# Substitutions in a minibinder against spermidine N(1)-acetyltransferase

Target, bacterial spermidine N(1)-acetyltransferase: MINLLKKLTIKGKLVTLRPFTMEDLPFIEECLIDPEVNKFTGGTEDDFDKEVVKNWYATRNEQEDRLDLAIIDNRTNNPVGEVVLNLYNEELNSMNFRIMIGPTGRNRGFGTEATELLLHFIFEQTKLAQLTLSVFAFNPRAIHVYEKIGFKLESIDKNELQYEGKWIDSINMVLTKESWLQRMSGSADLL

Starting minibinder: MIDRRTFKEMTKILRRLAQAVKEEIDDDDDDDDDDDDGKIKREILSVIKKMLLILRLEGPFNSV

Computed backbone of the complex, before any changes:
């Protein structure tokens, strides 16, 4: 059984990953009404039950089978996103990786650094064998980021979401600990 | 623990159900809209929307 009860703070150059506090709730609410966040997370409503969101975030730091960290912009000390490990698969010793970047954090390298920081933690501090992720096909920016980090195509789920009258596929990608370590030890070994 | 595939299937089912219930509410336009049947349909839709919100918060999809 995975155990992620020890929630941590990870400092990077651009961002810091830290546990949520309820002071982050206004940022989360802003993200949930943001059109791009809704589009890329499969949201269908511009409005939401604030009490449901509040109660859900109130318990994030108490969960042993997932990790939820706020992405904090080091310059402003404001939240700009979140990273998540969830959906543990014991047979494969695998977790799902999720990241959400809000409107003020896009295209500033925050998502890439936050992902790299979490990957270092995961593959150096836990026994997880791999991470997976899911991303909708109409999000090429995210797909490009994950490919550069070393995630590989695993499978495609056809017709995952209907958006503006069109059926959108989702893309499942995987990064193994072995592949990650090889990339970290020498990118010049790409023969 | 709920795996990624099960999470996606649950979300698809609930989206379809929400749409179907919403269409029944819209078709109940100028009839007797204050009956218990109409109130129950709106309550069902409200619950489904809360479930979809939780699934989105729990779900696997990225927004980089």
């Amino acid at each position: 059984m995975i155990n992620l009860l020890k929630k941590l703070t990870i400092k990077g150059k651009l961002v810091t990953l830290r546990p949520f506090t309820m002071e982050d709730l206004p940022f989360i609410e802003e993200c949930l009404i943001d059109p791009e966040v809704n589009k890329f997370t499969g949201g269908t409503e511009d409005d939401f039950d604030k009490e449901v969101v509040k109660n859900w975030y109130a318990t994030r730091n108490e969960q042993e089978d997932r990790l939820d960290l706020a992405i904090i912009d080091n310059r402003t000390n404001n939240p700009v996103g979140e990273v998540v490990l969830n959906l543990y698969n014991e047979e494969l010793n695998s977790m799902n990786f999720r990241i959400m970047i809000g409107p003020t954090g896009r295209n500033r390298g925050f998502g890439t650094e936050a992902t790299e920081l979490l990957l270092h933690f995961i593959f150096e501090q836990t026994k997880l064998a791999q991470l997976t992720l899911s991303v909708f096909a109409f999000n090429p920016r995210a797909i490009h980021v994950y490919e550069k980090i070393g995630f590989k195509l695993e499978s495609i789920d056809k017709n995952e979401l209907q958006y503006e009258g069109k059926w959108i596929d989702s893309i499942n990608m995987v990064l193994t600990k072995e592949s990650w370590l090889q990339r970290m030890s020498g990118s010049a070994d790409l023969l | 623990m709920i795996d990624r595939r099960t999470f996606k299937e649950m979300t698809k089912i609930l989206r379809r159900l929400a749409q179907a219930v919403k269409e029944e509410i819209d078709d109940d336009d100028d009839d007797d809209d204050d009956d218990d049947d109409g109130k129950i349909k709106r309550e069902i839709l409200s619950v489904i929307k809360k479930m979809l919100l939780i699934l989105r918060l729990e779900g696997p999809f990225n927004s980089v």

Every structure and outcome here came from computation, and no affinity was measured.

## Mutant 1: F to I at position 7, R to I at position 15, S to Y at position 63

In the binder's first helix, F7 rested on target L87, while R15 touched target L161 and hydrogen-bonded to the backbone of target G42. S63, in the tail loop, paired its backbone with target I99 and I101.

Predicted binding was essentially unchanged, so the starting design remained the parent sequence. I7 still met target L87, and I15 moved to target T44. Y63 kept the backbone pairing and added hydrogen bonds to target E36 and R106, perhaps offsetting the bond lost at position 15.

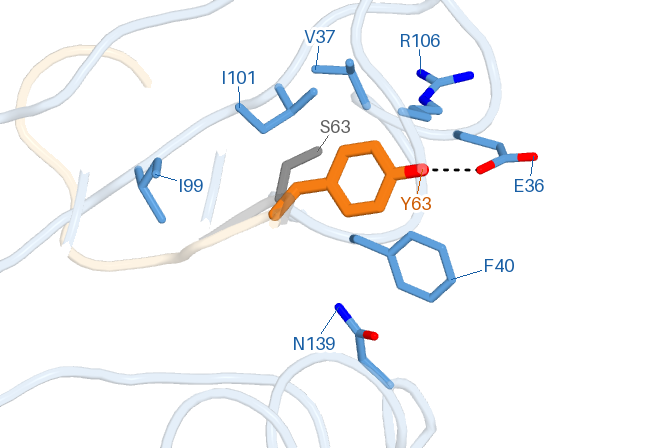
S to Y at position 63 near target E36, F40 and R106, with the old side chain gray, the new one orange and target residues blue. The close-ups each come from a single predicted structure, whose polar contacts are dashed; some don't hold up in repeat predictions, and the text doesn't count them.

## Mutant 2: L to S at position 57, P to S at position 60, N to M at position 62

L57, in the binder's second helix, lay against target W56. In the tail, P60 touched target L87 and S134, and N62 hydrogen-bonded to target I99, S134 and Y146.

The mutant was predicted to bind worse and was dropped. S57 still reached target W56, S60 bonded to the backbone of target F97, and M62 traded its original hydrogen bonds for mostly nonpolar contacts. Serine's smaller surface at 57 or a more flexible tail could have been responsible.

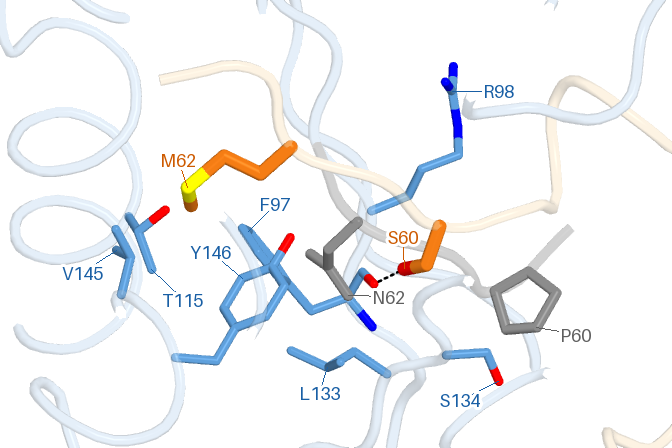
N to M at position 62 and P to S at position 60 near target F97, S134 and Y146, with the old binder laid onto the new pose.

## Mutant 3: I to R at position 2, K to R at position 49, N to L at position 62

Binder I2 only grazed target L87, and K49, in the second helix, lay against target E45. N62 held its hydrogen bonds to target I99, S134 and Y146.

This mutant ranked level with the parent sequence, which was retained. R2 stayed peripheral, R49 formed a salt bridge with target E45, and L62 nestled among target F97, I99, L133 and Y146. Nonpolar contact could apparently stand in for the asparagine's bonds, though the new salt bridge may have helped.

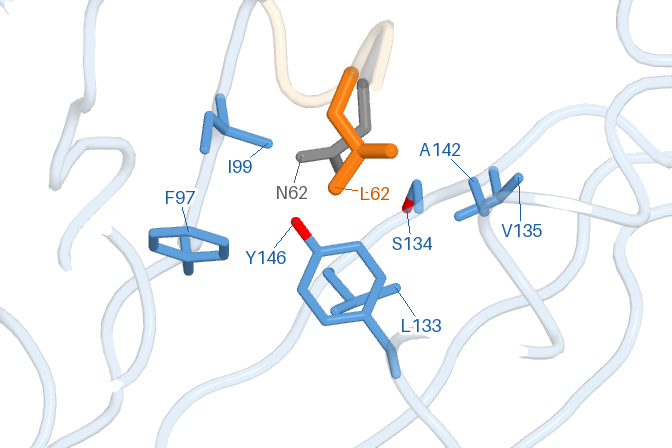
N to L at position 62 among target F97, I99, L133 and Y146.

## Mutant 4: K to Q at position 12, L to R at position 57

Binder K12, in the first helix, touched target E160, and L57 leaned on target W56.

Together the substitutions were predicted to weaken binding, and neither was kept. Q12 bonded to the backbone of target N159 and E160. R57 gained a salt bridge with target E82 but sat near the positive target R98, so repulsion may have outweighed the gain.

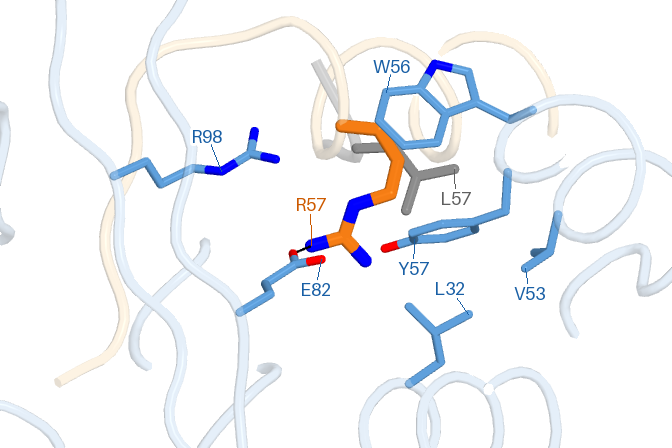
L to R at position 57 near target W56, E82 and R98.

## Mutant 5: K to N at position 49, F to E at position 61

Binder K49 touched target E45, while the ring of F61 in the tail contacted target T41, S134, V135, F136, E160 and S170.

The ranking hardly moved, and the parent sequence stayed. N49 made no lasting contact. E61 still met target S134 and F136 and hydrogen-bonded to target S170, suggesting that this partly polar site did not require a ring.

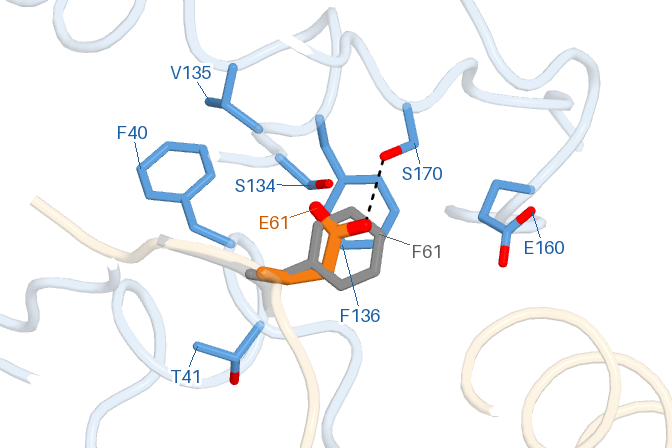
F to E at position 61 near target S134, F136 and S170.

## Mutant 6: K to Q at position 49, P to E at position 60, F to D at position 61

Binder K49 lay beside target E45, P60 touched target L87 and S134, and F61 spanned the site around target F136.

Binding was predicted to be about the same, so nothing was carried forward. Q49 hydrogen-bonded to target E45 and E60 to target S134, while the short D61 retained only target F136. The new bonds may have balanced the lost surface.

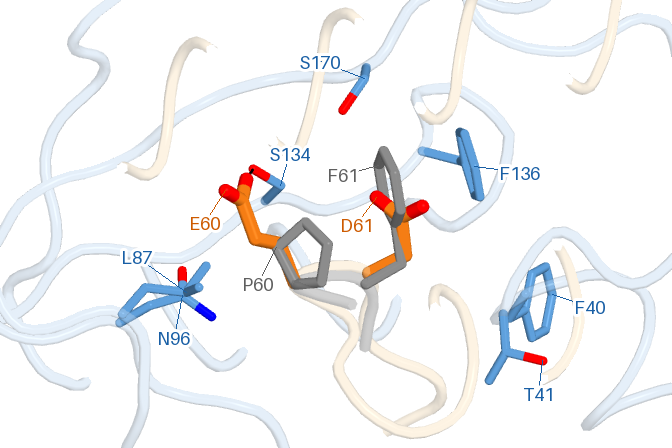
F to D at position 61 and P to E at position 60 near target L87, S134 and F136.

## Mutant 7: R to P at position 15, F to L at position 61

Binder R15 reached target G42 and L161, and F61 sat between target T41 and F136.

This pair ranked worse and was discarded. P15 lost touch with the target, whereas L61 still met target S134 and F136. Since other replacements had been tolerated at both positions, the likelier cause was proline, which lacks the backbone NH that a helix needs.

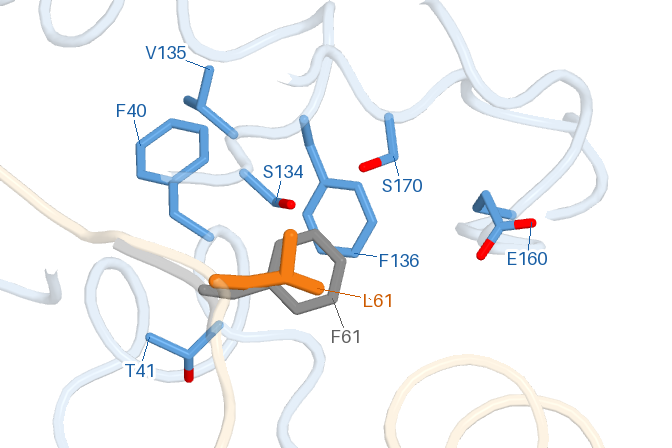
F to L at position 61 near target T41, S134 and F136.

## Mutant 8: L to V at position 57, E to F at position 58

Both binder residues, at the end of the second helix, contacted target W56. E58 also hydrogen-bonded to it and formed a salt bridge with target R66.

The mutant was predicted to bind more weakly and was set aside. It could not be placed reliably on the target, so no contacts were available to explain the result. Removing the charge that paired with target R66 was one plausible cost.

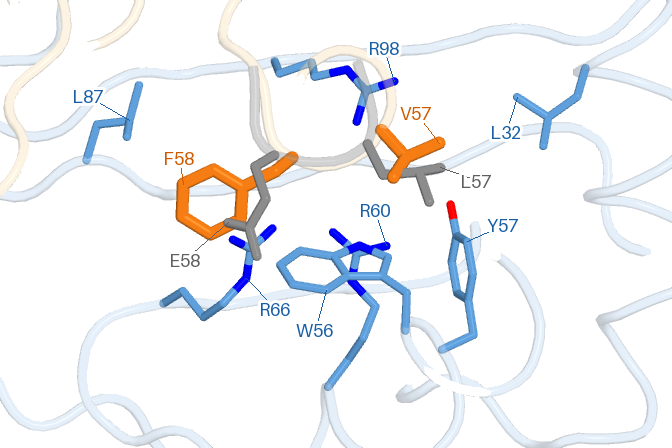
E to F at position 58 and L to V at position 57 near target W56, R66 and R98.

## Mutant 9: A to R at position 18, K to Q at position 49, F to E at position 61

Binder A18, in the first helix, had no regular partner. K49 touched target E45, and F61 lay against target F136 and its neighbors.

This combination was predicted to bind better and became the parent sequence. R18 formed a salt bridge with target D47, Q49 bonded to the backbone of target D46, and E61 bonded to target S170. Binder K22 also paired with target D46. Q49 and E61 had each appeared in neutral mutants, which pointed toward R18 complementing this acidic stretch, although it was never tested alone.

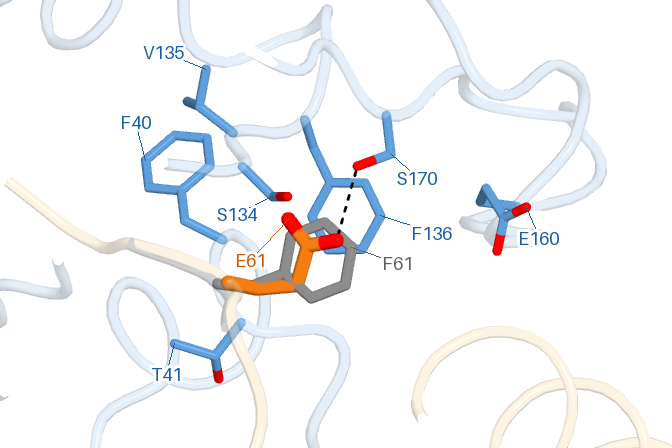
F to E at position 61 near target T41, S134, F136 and S170.

## Mutant 10: R to E at position 5, S to A at position 63, V to N at position 64

Binder R5, in the first helix, brushed target D157. S63 paired its backbone with target I99 and I101, and the terminal V64 touched target I99 and Y146.

The substitutions were predicted to strengthen binding, and all joined the parent sequence. Yet E5 had no consistent partner, and A63 and N64 only skimmed the region around target I99 and Y146. The contacts did not explain the gain.

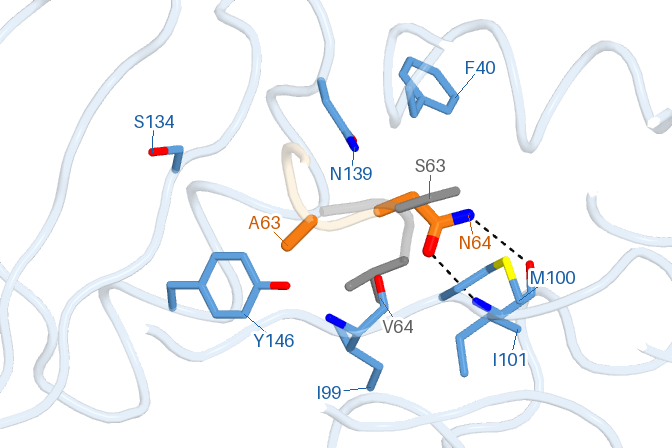
V to N at position 64 and S to A at position 63 near target F40, I99 and Y146.

## Mutant 11: R to H at position 4, E to K at position 61, N to D at position 64

Binder R4, in the first helix, formed a salt bridge with target E154. E61 touched target T41, and N64 lay loosely near target I99.

Predicted binding worsened, leaving the parent sequence in place. H4 touched only target L87, and D64 met target I99, I101 and N139. K61 paired with target E160 and bonded to target S134 and S170, while binder K8 lost its bonds to those serines and target N172. Competition between the lysines, or the missing R4 salt bridge, may have been the cost.

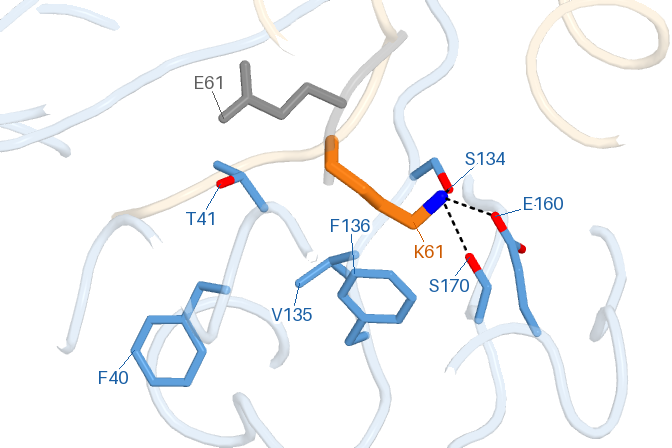
E to K at position 61 near target S134, E160 and S170.

## Mutant 12: R to M at position 56, N to D at position 62

Binder R56, in the second helix, hydrogen-bonded to target N38 and T41, and N62 rested on target S134.

The mutant ranked below the parent sequence and was not kept. D62 bonded to target I99, S134 and Y146, but M56 could not reproduce the arginine's side-chain bonds, and binder R18 lost target D47. These losses, or the cost of partly burying an aspartate, could have accounted for the decline.

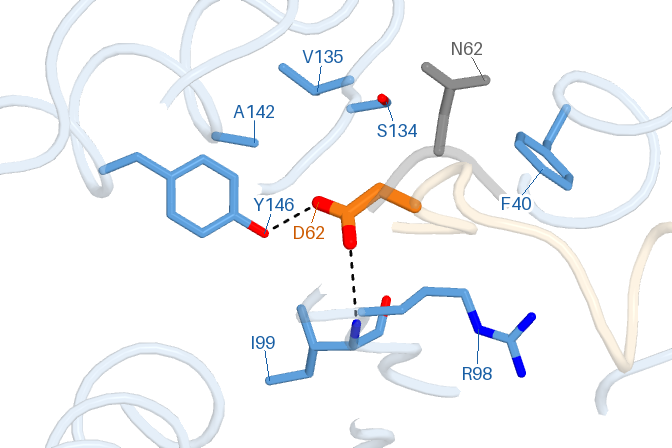
N to D at position 62 near target I99, S134 and Y146.

## Mutant 13: R to M at position 15, R to T at position 56, E to I at position 58

Binder R15 bonded to the backbone of target G42 and E160, R56 to target N38 and T41, and E58 to target W56 and R66.

This mutant was predicted to bind far more weakly and was rejected. M15 touched target L161 and W167, T56 target T41, and I58 target W56, but the original side-chain bonds were gone, as was binder R18's salt bridge. Removing several polar anchors at once probably explained the size of the drop.

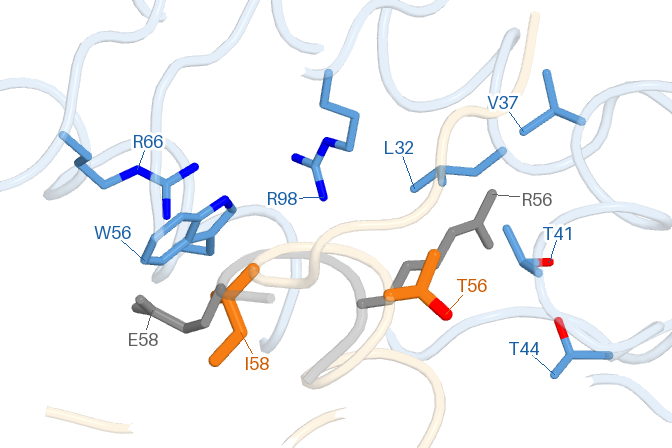
E to I at position 58 and R to T at position 56 near target T41, W56 and R66.

## Mutant 14: F to V at position 7, P to V at position 60

Binder F7 and P60 both rested on target L87, from the first helix and the tail respectively.

With the valines, the binder was predicted to bind more tightly, and this became the parent sequence. V7 kept target L87, while V60 made only glancing contacts. Elsewhere, binder R4 bonded to target T132, I54 met target W56 and L57 met target V53, though other contacts lapsed. The helices may have settled more favorably, but neither valine could be credited alone.

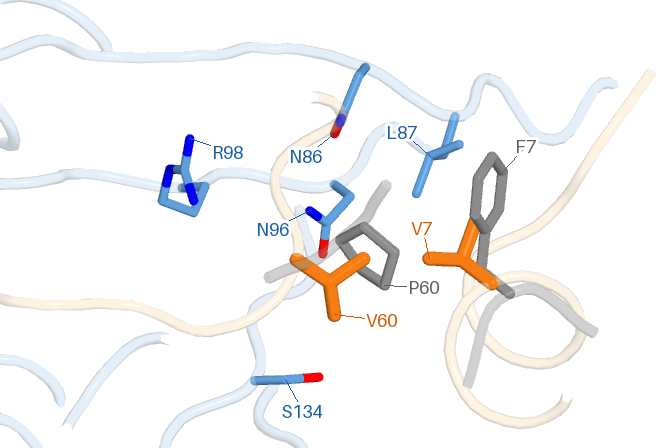
P to V at position 60 and F to V at position 7 near target L87, N96 and S134.

## Mutant 15: I to V at position 25, D to E at position 31

Neither binder I25, in the first helix, nor D31, in the connecting loop, had a persistent target partner.

The predicted effect was negligible, and the parent sequence stood. Both new residues also stayed off the interface, where conservative substitutions would be expected to matter little.

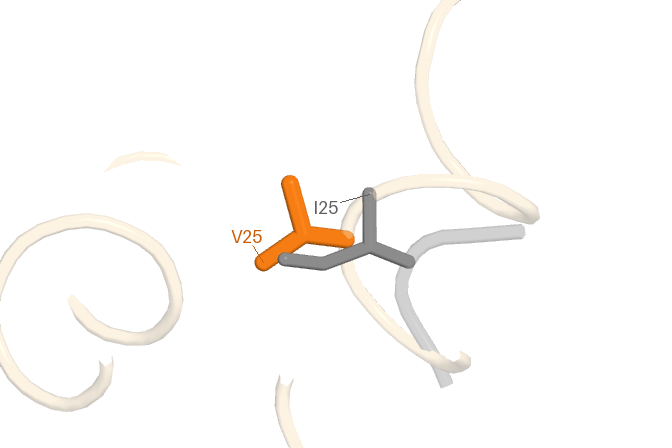
I to V at position 25, with no target residue close enough to draw.

## Mutant 16: L to I at position 57, N to R at position 64

Binder L57 fitted against target L32, V53, W56 and Y57. N64 touched target I99 and bonded to target R141 and Y146.

The pair was predicted to bind worse and was dropped. I57 kept only target L32 and W56, while R64 reached further, bonding to target G111, T112 and T115. Isoleucine's branching may have fitted the nonpolar patch poorly, or the arginine's charge may have been costly to bury.

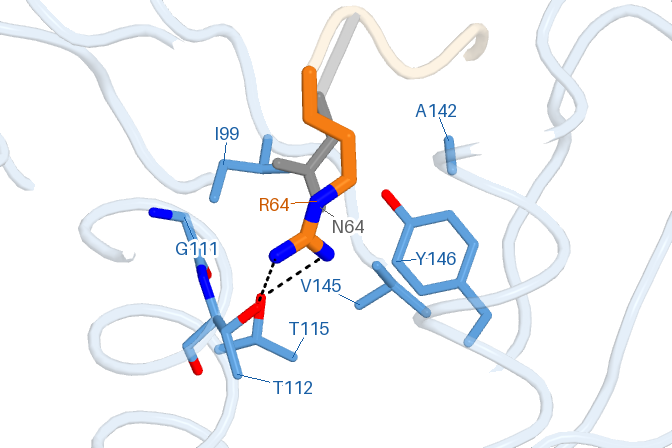
N to R at position 64 near target G111, T112, T115 and Y146.

## Mutant 17: R to N at position 4, L to F at position 57

Binder R4 engaged target T132, E154 and N172, and L57 occupied the nonpolar patch around target W56.

The mutant ranked worse, so the parent sequence was retained. F57 kept the leucine's partners, but N4 merely brushed target L87, N96 and S134. The lost salt bridge to target E154 was the more visible cost, although the larger ring may also have contributed.

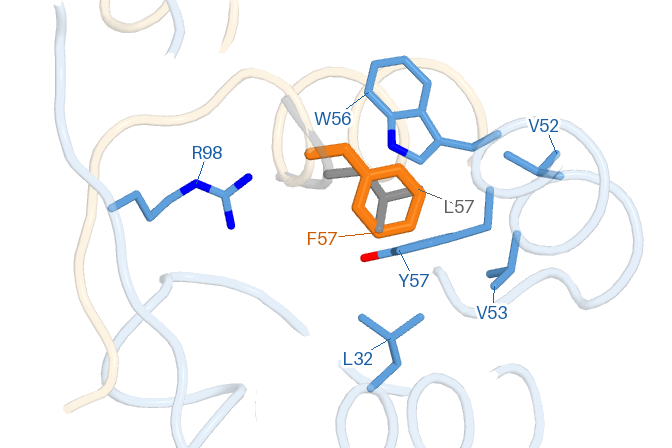
L to F at position 57 against target L32, V53, W56 and Y57.

## The best design

Mutant 14 was the best overall and ranked far better than the start, with a confidently predicted interface. It carried E5, V7, R18, Q49, V60, E61, A63 and N64.

Final minibinder: MIDRETVKEMTKILRRLRQAVKEEIDDDDDDDDDDDDGKIKREILSVIQKMLLILRLEGVENAN

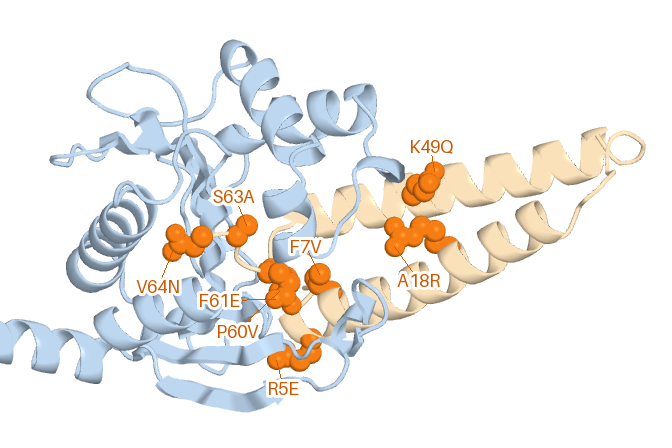
The final complex, with the target pale blue, the binder pale orange and side chains that differ from the start as orange spheres.

## What the predictions favored

On the binder's first helix, the predictions favored long, positive side chains: R4 for target E154, K8 for target D157, S134 and S170, and R18 for target D47. R15 added bonds to the target backbone, though one neutral mutant did without it.

On the second helix, they favored nonpolar L53, I54 and L57 against the target surface around V52 and W56. Beside these, binder R56 bonded to target N38 and T41, and E58 paired with target R66. Every mutant that replaced binder R4, R56, L57 or E58 ranked worse, although each carried other substitutions too.

The tail was more tolerant. In the final model, binder E61 bonded to target S170, N62 and N64 bonded to target Y146, and the backbones of N62 and A63 paired with target S134, I99 and I101.

The predictions argued against proline within the first helix, a positive charge at binder position 57 near target R98, and trading the polar anchors for nonpolar side chains. Extra contacts alone did not reliably improve predicted binding.